Nanobody variants against Protease I

A phenylalanine on a β-strand of Protease I, from Alphaproteobacteria, sits at the heart of the site examined here, with several side chains of a starting nanobody (VHH) gathered around its ring. All structures and binding outcomes below are computational predictions, and none comes from an assay.

Target sequence: MADKPLAGRTIAIMLANGFDEIEFTEPQKKLIEAGATTKVVSRANGLVNGWYEGSWGHFFPVDVDLTETLAVDYDGLVIPGGMRAVDKMAEDPHSQRVLKAFMRASMPVAVVGDAGKLLAQTETVKGRTVTSSDEVRAELEAAGASWEETKFVVEGALVTANGVEGVRDAMDAFVAVVAAYESEDAKAA

Starting nanobody: DVQLVESGGGLVQAGGSLRLSCAASGFTLSEYNMYWGRQAPGKGREWVSGITGRDGQTAYASSVKGRFTISRDNAKNTLYLQMNNLKPEDTALYYCARMPSPTGGDGDEDYWGQGTQVTVSS

Computed backbone of the complex, before any changes:
């Protein structure tokens, strides 16, 4: 197996204040260990603050303004959960635009826990098998998804996880999805 | 009465240094996540540095990393921002801010001061 399967790949991680810190740090660690470059994309300017153990957690730098974020510049997207952050992103047209672009292009996407609410909003999951936190199951089912009570689901380029419990296994699967994905830039080379 | 009062701004030449202070009253500074933000004319607010209440972990926006240092003096209930190697792009109104209650019980509102102007001439 390749030592750095995502060498040369760039993954966007979309955040807003109040994101679940574990659902961010575990994916980020896994992606960096796989050799990927990660970019935190957010409407927050400069820094974004996580939610950890029931309270405000640590500050993390924001790499790219979401208003300037284009799916074509990336090989995949990860959206950590945390309902405080998810609710902000659910009301933000740029967060919705970016996720929709990845989904409609069938690019690699990992959606963790409460972030399933954003996935439901895209209207791109009808007839697809997904999981999420229990809290957003009804929204996904209303969007036409087939919801599974499991740690994670892989369906094509889409990986969904139930939350902190499933995120590590989901990210192992996501790394494989990204490694198999051939971006338009890679095809042109 | 939560109050945050910034001081230490002024006019400085590029390459120079300033130290900003933020005197906090009405709360214990070390119990909250605190940060410095700035806003240049016609620009959006940028959060340039933060320090966590519980363990004092610091973070910096890429625009200032390596040049700015956040610190605090818990005995004086005061937050600081040491700004070195200043650039014209650093010209802004600088303000300190307190995150909401650690558990979010006060409505998720930041408290922030009126700010202190930093102007960096070329």
């Amino acid at each position: 197996m390749a030592d750095k399967p995502l060498a040369g790949r760039t993954i966007a991680i979309m955040l807003a204040n109040g994101f679940d810190e574990i659902e961010f740090t575990e994916p980020q660690k896994k992606l960096i260990e796989a050799g990927a470059t990660t970019k935190v994309v957010s409407r927050a300017n400069g820094l974004v603050n996580g939610w950890y153990e029931g309270s405000w957690g640590h500050f993390f730098p924001v790499d790219v303004d979401l208003t300037e974020t284009l799916a074509v510049d990336y090989d995949g997207l990860v959206i950590p959960g945390g309902m405080r952050a998810v609710d902000k992103m659910a009301e933000d047209p740029h967060s919705q635009r970016v996720l929709k672009a990845f989904m409609r292009a069938s690019m690699p996407v990992a959606v963790v826990g409460d972030a399933g609410k954003l996935l439901a909003q895209t209207e791109t999951v009808k007839g697809r098998t997904v999981t999420s936190s229990d809290e957003v199951r009804a929204e996904l089912e209303a969007a036409g998804a087939s919801w599974e009570e499991t740690k994670f689901v892989v369906e094509g380029a889409l990986v969904t996880a139930n939350g902190v419990e499933g995120v590590r296994d989901a990210m192992d699967a996501f790394v494989a999805v990204v490694a198999a994905y051939e971006s338009e830039d890679a095809k042109a080379a | 009465d939560v109050q945050l009062v910034e001081s230490g701004g002024g006019l400085v030449q590029a390459g120079g240094s300033l130290r900003l202070s933020c005197a906090a009253s009405g709360f214990t500074l070390s119990e909250y996540n605190m940060y410095w933000g700035r806003q240049a004319p016609g620009k959006g607010r940028e959060w340039v540095s933060g320090i966590t209440g519980r363990d004092g972990q610091t973070a910096y926006a890429s625009s200032v990393k390596g040049r700015f240092t956040i610190s605090r003096d818990n005995a004086k209930n005061t937050l600081y921002l040491q700004m070195n190697n200043l650039k014209p792009e650093d010209t802004a109104l600088y303000y300190c801010a307190r995150m909401p209650s650690p558990t979010g019980g006060d409505g998720d509102e930041d408290y922030w001061g009126q700010g202190t102007q930093v102007t960096v001439s070329s």

Residues are numbered sequentially along each chain, not by an antibody scheme. That phenylalanine, target F59, is contacted by binder N33, Y35 and A59. Beside it, target H58 meets the nanobody's CDR2 loop, while target N49 and W56 meet CDR3. The nanobody framework adds backbone hydrogen bonds to target N45 and L47. Each trial mutates the working design, meaning the best nanobody so far, and is compared with it.

1. I51V shortens a CDR2 residue that only grazes target F59. With I51V, the binder is expected to bind about as tightly as before. Valine keeps the same marginal contact, which suggests that the missing methyl group contributes little to the interface. The mutation is not carried forward.

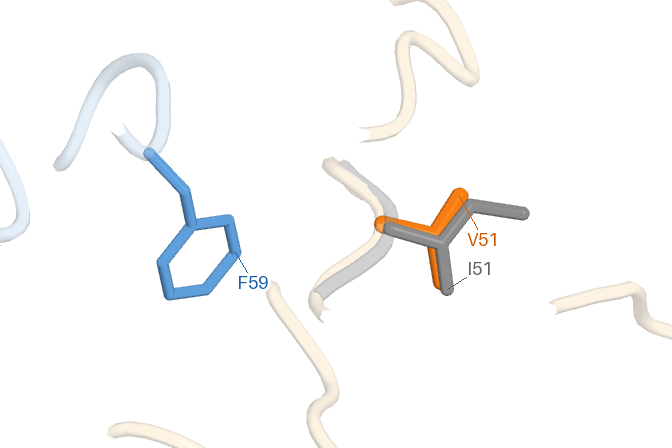
I51V near target F59, with the old side chain in gray, the new one in orange and the target's residues in blue. Only one of the repeated predictions is pictured each time, with dashes for its possible hydrogen bonds; some don't hold up in repeat predictions, and the text doesn't count them.

2. N33H replaces a CDR1 asparagine that hydrogen-bonds to the backbone of target G57 and rests against target F59. Following N33H, predicted binding is sharply reduced, so N33 stays. The variant has no reliable placement on the target. An imidazole ring may be too large to reproduce the amide's hydrogen bond in this space.

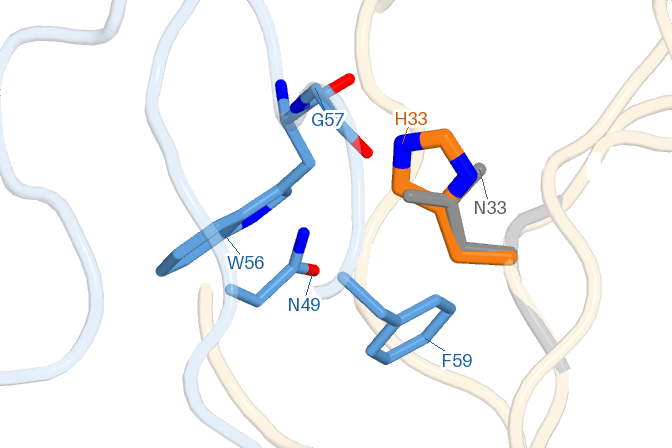
N33H overlaid on the earlier pose, with target N49, W56, G57 and F59.

3. R54G removes a CDR2 side chain that has no stable contact with the target in the starting design. The R54G variant is predicted to bind much worse and is set aside. Its bound position is uncertain, and the starting contacts do not explain the loss. One possibility is that a glycine next to binder G53 leaves the loop too flexible.

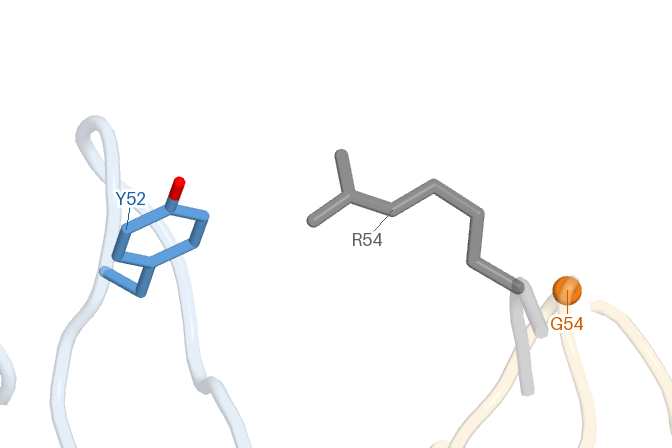
R54G overlaid on the earlier pose, with target Y52.

4. N33D turns the amide that contacts target G57 and F59 into a carboxylate of nearly the same shape. Variant N33D is computed to be strongly affinity-lowering and is dropped. No dependable complex emerges. Aspartate's side chain cannot donate a hydrogen bond and is costly to bury, so the position probably needs more than a matching shape.

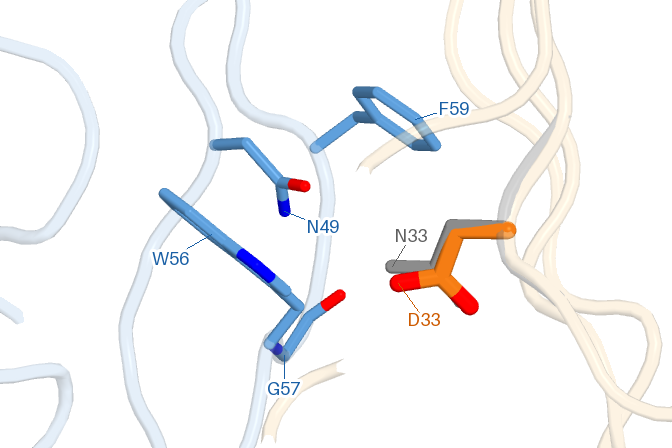
N33D superimposed on the earlier pose, beside target N49, W56, G57 and F59.

5. N33S+P102Q shortens the same asparagine and replaces a CDR3 proline that lightly touches target W51, G54, S55 and W56. The pair yields a binder predicted to grip the target far less firmly than the working design, and neither mutation is kept. The binding geometry is unresolved, and this trial alone cannot divide the loss between the two changes.

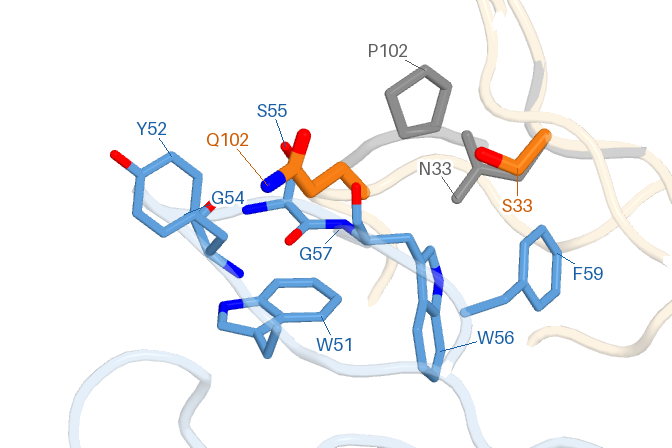
N33S+P102Q overlaid on the earlier pose, with target residues including W51, W56, G57 and F59.

6. N33S alone places a small hydroxyl side chain where asparagine meets target G57 and F59. Against the target, the N33S form is predicted to perform far worse than the working design, which stands. Again there is no trustworthy pose, perhaps because serine is too short to reach the G57 backbone. N33S is thus enough to account for the previous result, leaving the effect of P102Q unknown.

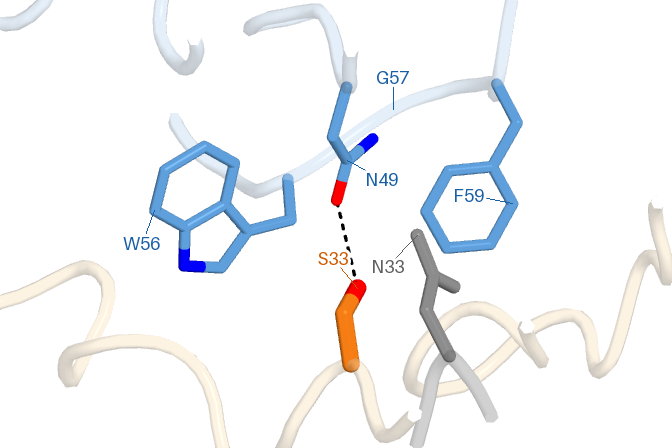
N33S with target N49, W56, G57 and F59.

7. M99Y puts an aromatic ring in place of a CDR3 methionine that lies against target N49 and W56. With M99Y, the binder is expected to bind much less tightly, so M99 remains. The new contacts cannot be assigned with confidence. Methionine can bend to follow a tryptophan's surface, whereas the broad, rigid tyrosine ring may not fit.

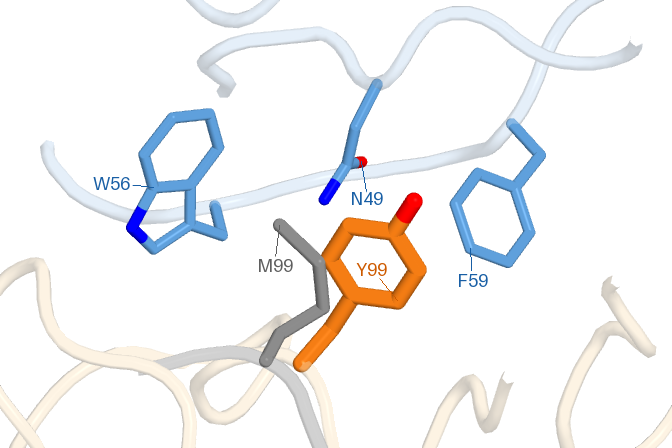
M99Y with target N49, W56 and F59.

8. N33T introduces a β-branched residue at the contact with target G57 and F59. Following N33T, modelled binding is greatly reduced, and the working design is unchanged. This variant also lacks a well-defined placement. The shared result for histidine, aspartate, serine and threonine suggests that the site needs asparagine's combination of reach, neutrality and hydrogen-bond geometry.

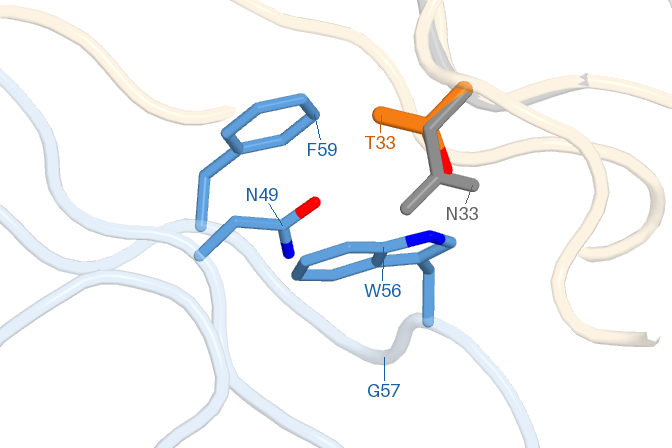
N33T laid onto the earlier pose, beside target N49, W56, G57 and F59.

9. S101Y enlarges a CDR3 serine that just brushes target W56. The S101Y variant is predicted to bind far worse and is discarded. No convincing bound arrangement is found. A residue with little direct contact can still have little room, and tyrosine may crowd W56 or distort the binder's own loop.

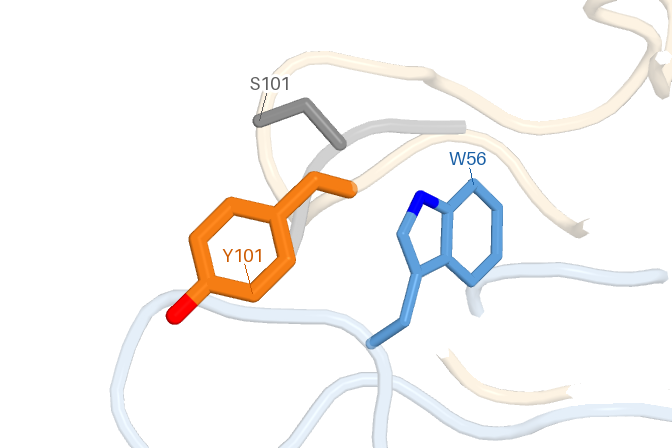
S101Y overlaid on the earlier pose, with target W56.

10. Q57L swaps a CDR2 glutamine that leans on target H58 for a branched hydrocarbon side chain. Variant Q57L is computed to lower affinity greatly and is not retained. With no reliable structure, the cause is tentative, but leucine may be too wide or too nonpolar for a position beside the histidine.

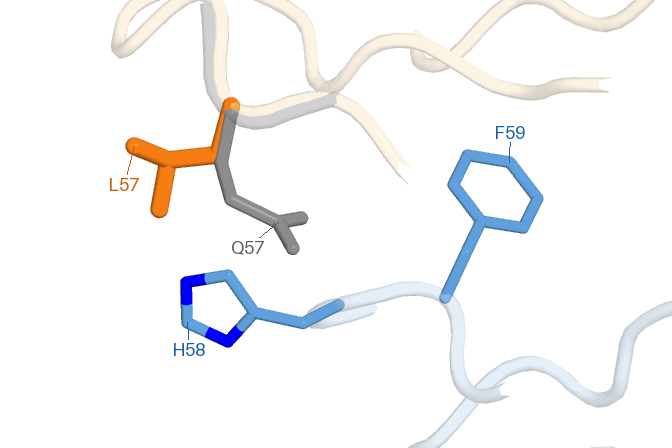
Q57L overlaid on the earlier pose, with target H58 and F59.

11. E31T+D106P replaces two acidic residues, in CDR1 and CDR3 respectively, neither of which contacts the target consistently. The pair yields a binder predicted to grip the target more firmly, and it becomes the working design. Neither new residue makes a steady contact, so their direct interactions do not explain the gain. Proline may stiffen CDR3, or losing negative charge may suit a site containing target E53, but neither mutation can be credited alone.

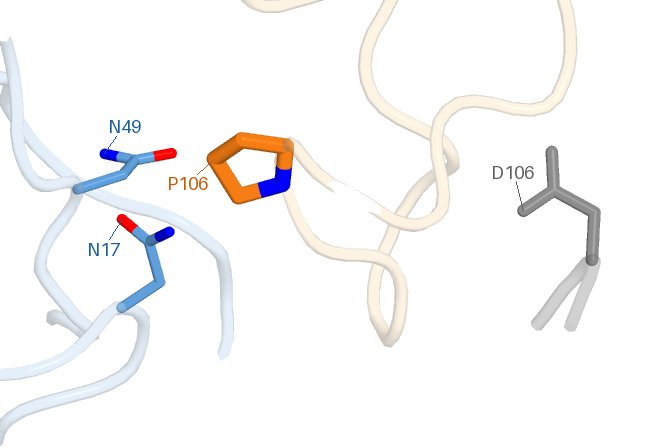
D106P with target N17 and N49, with the old binder laid onto the new pose.

12. R54P+P102A replaces the CDR2 arginine, which now forms a salt bridge with target E53, and the CDR3 proline that skims target W51, G54, S55 and W56. This form is predicted to perform far worse than the working design, and both mutations are dropped. It cannot be placed reliably. Proline at 54 cannot form the salt bridge and restricts the backbone, while alanine at 102 may loosen CDR3, so either or both could be responsible.

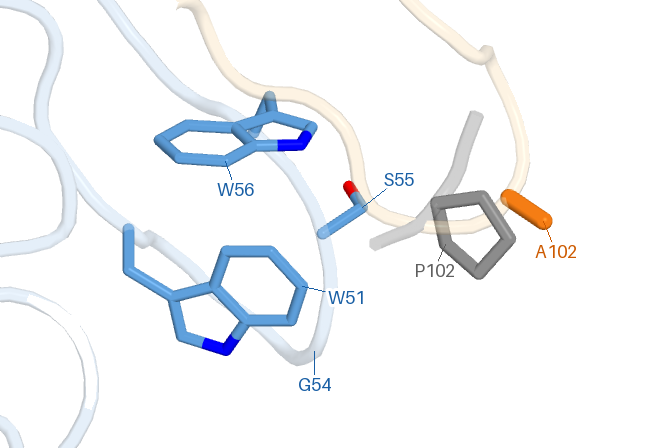
P102A overlaid on the earlier pose, with target W51, G54, S55 and W56.

13. Q57S puts a small polar residue in place of the glutamine lying against target H58. With Q57S, the binder is expected to bind more tightly, and the mutation joins the working design. Serine only grazes H58, and binder D55 loses its hydrogen bond to that histidine, so the gain comes despite reduced contact there. Taken with Q57L, this suggests that a small, polar side chain lets CDR2 settle more comfortably.

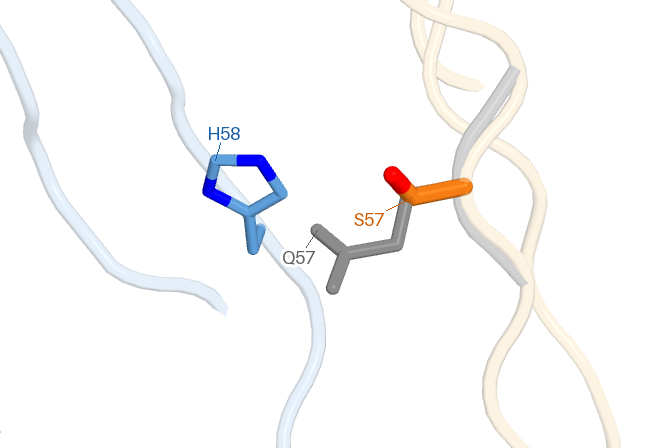
Q57S beside target H58.

14. T52D brings a negative charge to a CDR2 position where threonine is tucked against target H58 and F59. Following T52D, predicted binding falls steeply, and T52 is retained. The variant has no dependable pose. A carboxylate pressed against the phenylalanine ring would probably shed its water without finding a compensating partner.

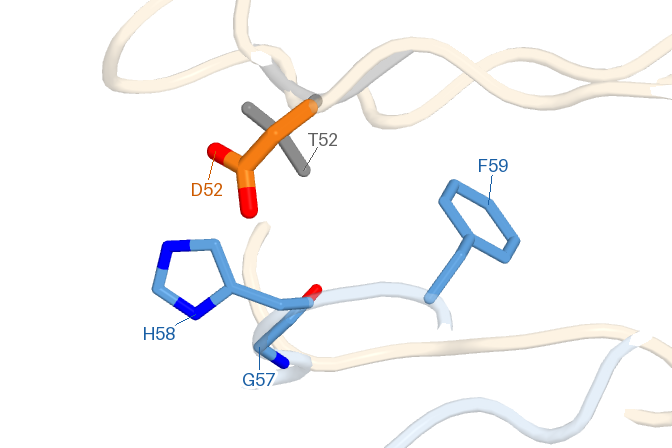
T52D overlaid on the earlier pose, with target G57, H58 and F59.

15. T52I keeps the β-branch at this contact with target H58 and F59 but exchanges the hydroxyl for an ethyl group. The T52I variant is predicted to bind much worse and is not adopted. Its placement is also uncertain. Since both a charged and a larger nonpolar replacement fare poorly, threonine's compact size and neutral hydroxyl may both matter.

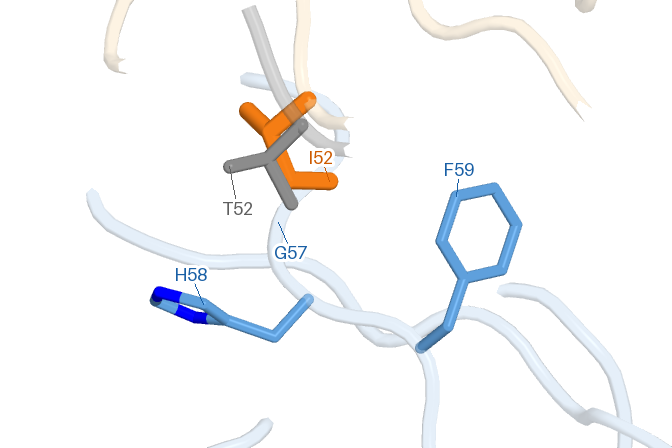
T52I with target G57, H58 and F59.

16. T103D adds an acidic side chain to CDR3, where threonine lightly touches target G54 and S55. Variant T103D is computed to be affinity-lowering, so T103 stays. The aspartate makes no lasting contact, binder M99 loses its packing against target N49, and binder P102 loses a backbone hydrogen bond with target W56. P102 gains contact with target S55, and binder D55 regains its bond to target H58. The charge appears to shift the loop into a less favorable arrangement overall.

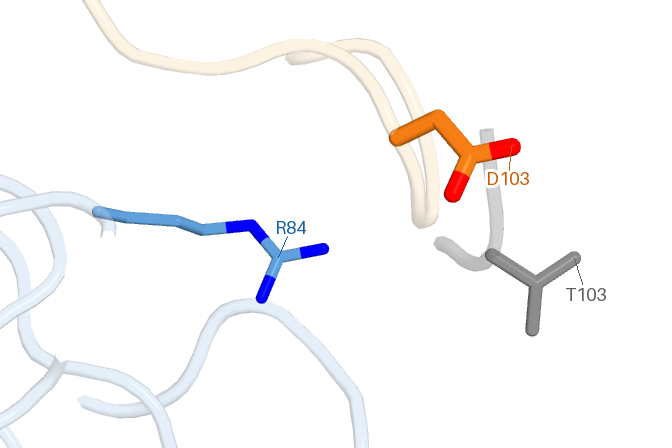
T103D with target R84, with the old binder laid onto the new pose.

17. G104S adds a small side chain to a CDR3 glycine in slight contact with target W51 and R84. G104S yields a binder predicted to grip the target more firmly, and it is carried into the working design. The serine itself only brushes R84. Elsewhere, the backbone of binder P100 gains a hydrogen bond to target W56, binder P102 settles against target S55, and binder W47 recovers a backbone hydrogen bond with target L47. Hydrogen bonds from binder R54 to target S55 and from the P102 backbone to W56 are lost. The benefit is probably indirect, with serine narrowing the range of shapes CDR3 can take.

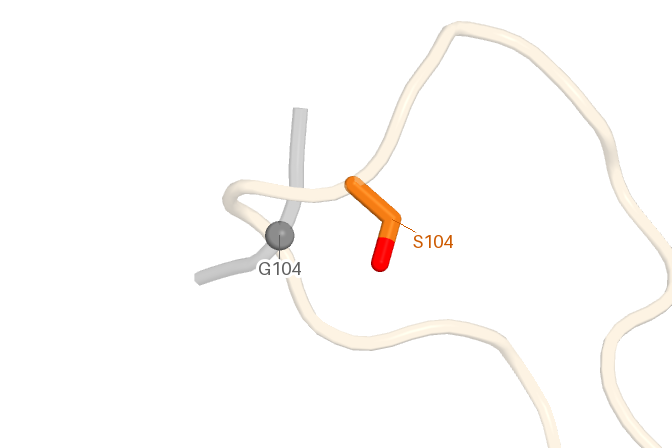
G104S, with no target residue close enough to be drawn.

18. P106Q replaces the CDR3 proline, which by now lightly touches target R84 and K88. Against the target, the P106Q form is predicted to perform worse than the working design, so P106 is kept. Glutamine holds no steady contact. The result is consistent with proline helping through backbone restraint, since a neutral but flexible residue does not match it.

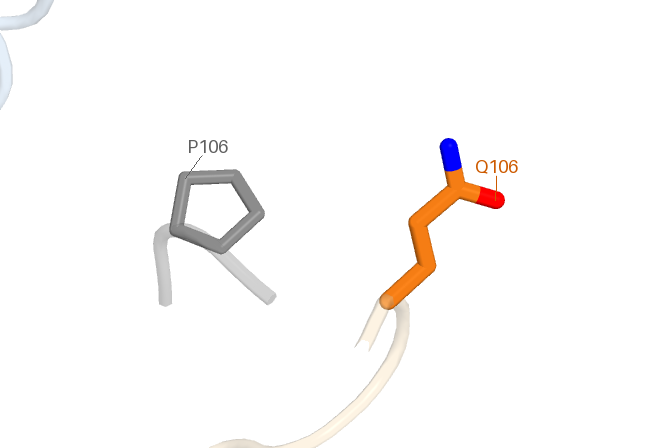
P106Q, with the old binder laid onto the new pose and no target residue near enough to be drawn.

The best design overall is the one from trial 17, which carries E31T+Q57S+G104S+D106P. It is predicted to bind far better than the starting nanobody, and its interface is modelled with confidence.

Final nanobody: DVQLVESGGGLVQAGGSLRLSCAASGFTLSTYNMYWGRQAPGKGREWVSGITGRDGSTAYASSVKGRFTISRDNAKNTLYLQMNNLKPEDTALYYCARMPSPTSGPGDEDYWGQGTQVTVSS

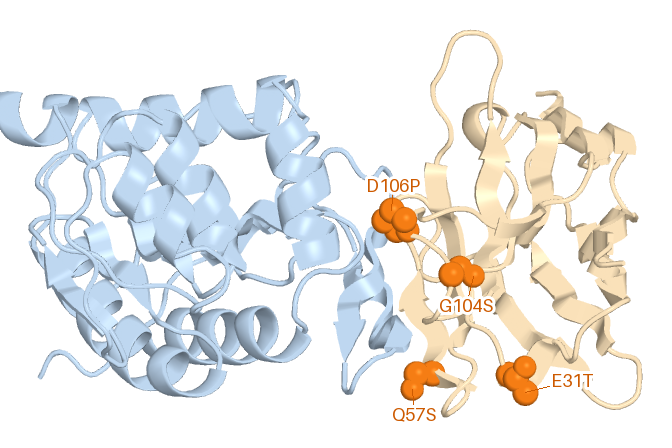
The whole final complex, with the target in pale blue, the binder in pale orange and the side chains that differ from the start as orange spheres.

The predictions favor a binder that fits closely along the target strand from W56 to F59. Binder position 33 is best served by asparagine, which in the final design hydrogen-bonds to target N49 and the G57 backbone while resting on F59. Position 52 favors a compact, neutral threonine against target H58 and F59, and position 99 a flexible methionine against target N49 and W56. Arginine at 54 pairs with target E53 and bonds to the backbone of target Y52.

Further contacts surround this core, although no trial isolates their contributions. Binder Y35 and A59 flank target F59, and framework residues R45, E46, W47 and A61 hold the target's N45 to L47 segment, partly through backbone hydrogen bonds. In CDR3, P100 engages target W56, while P102 lies against target W51 and S55 and bonds through its backbone to target R84.

The predicted gains come from the margins of the interface: serine at binder positions 57 and 104, and proline at 106, with the separate value of T31 unknown. The predictions disfavor replacing N33 or R54, introducing tyrosine's bulk at 99 or 101, placing branched nonpolar residues at 52 or 57, and adding negative charge at 52 or 103.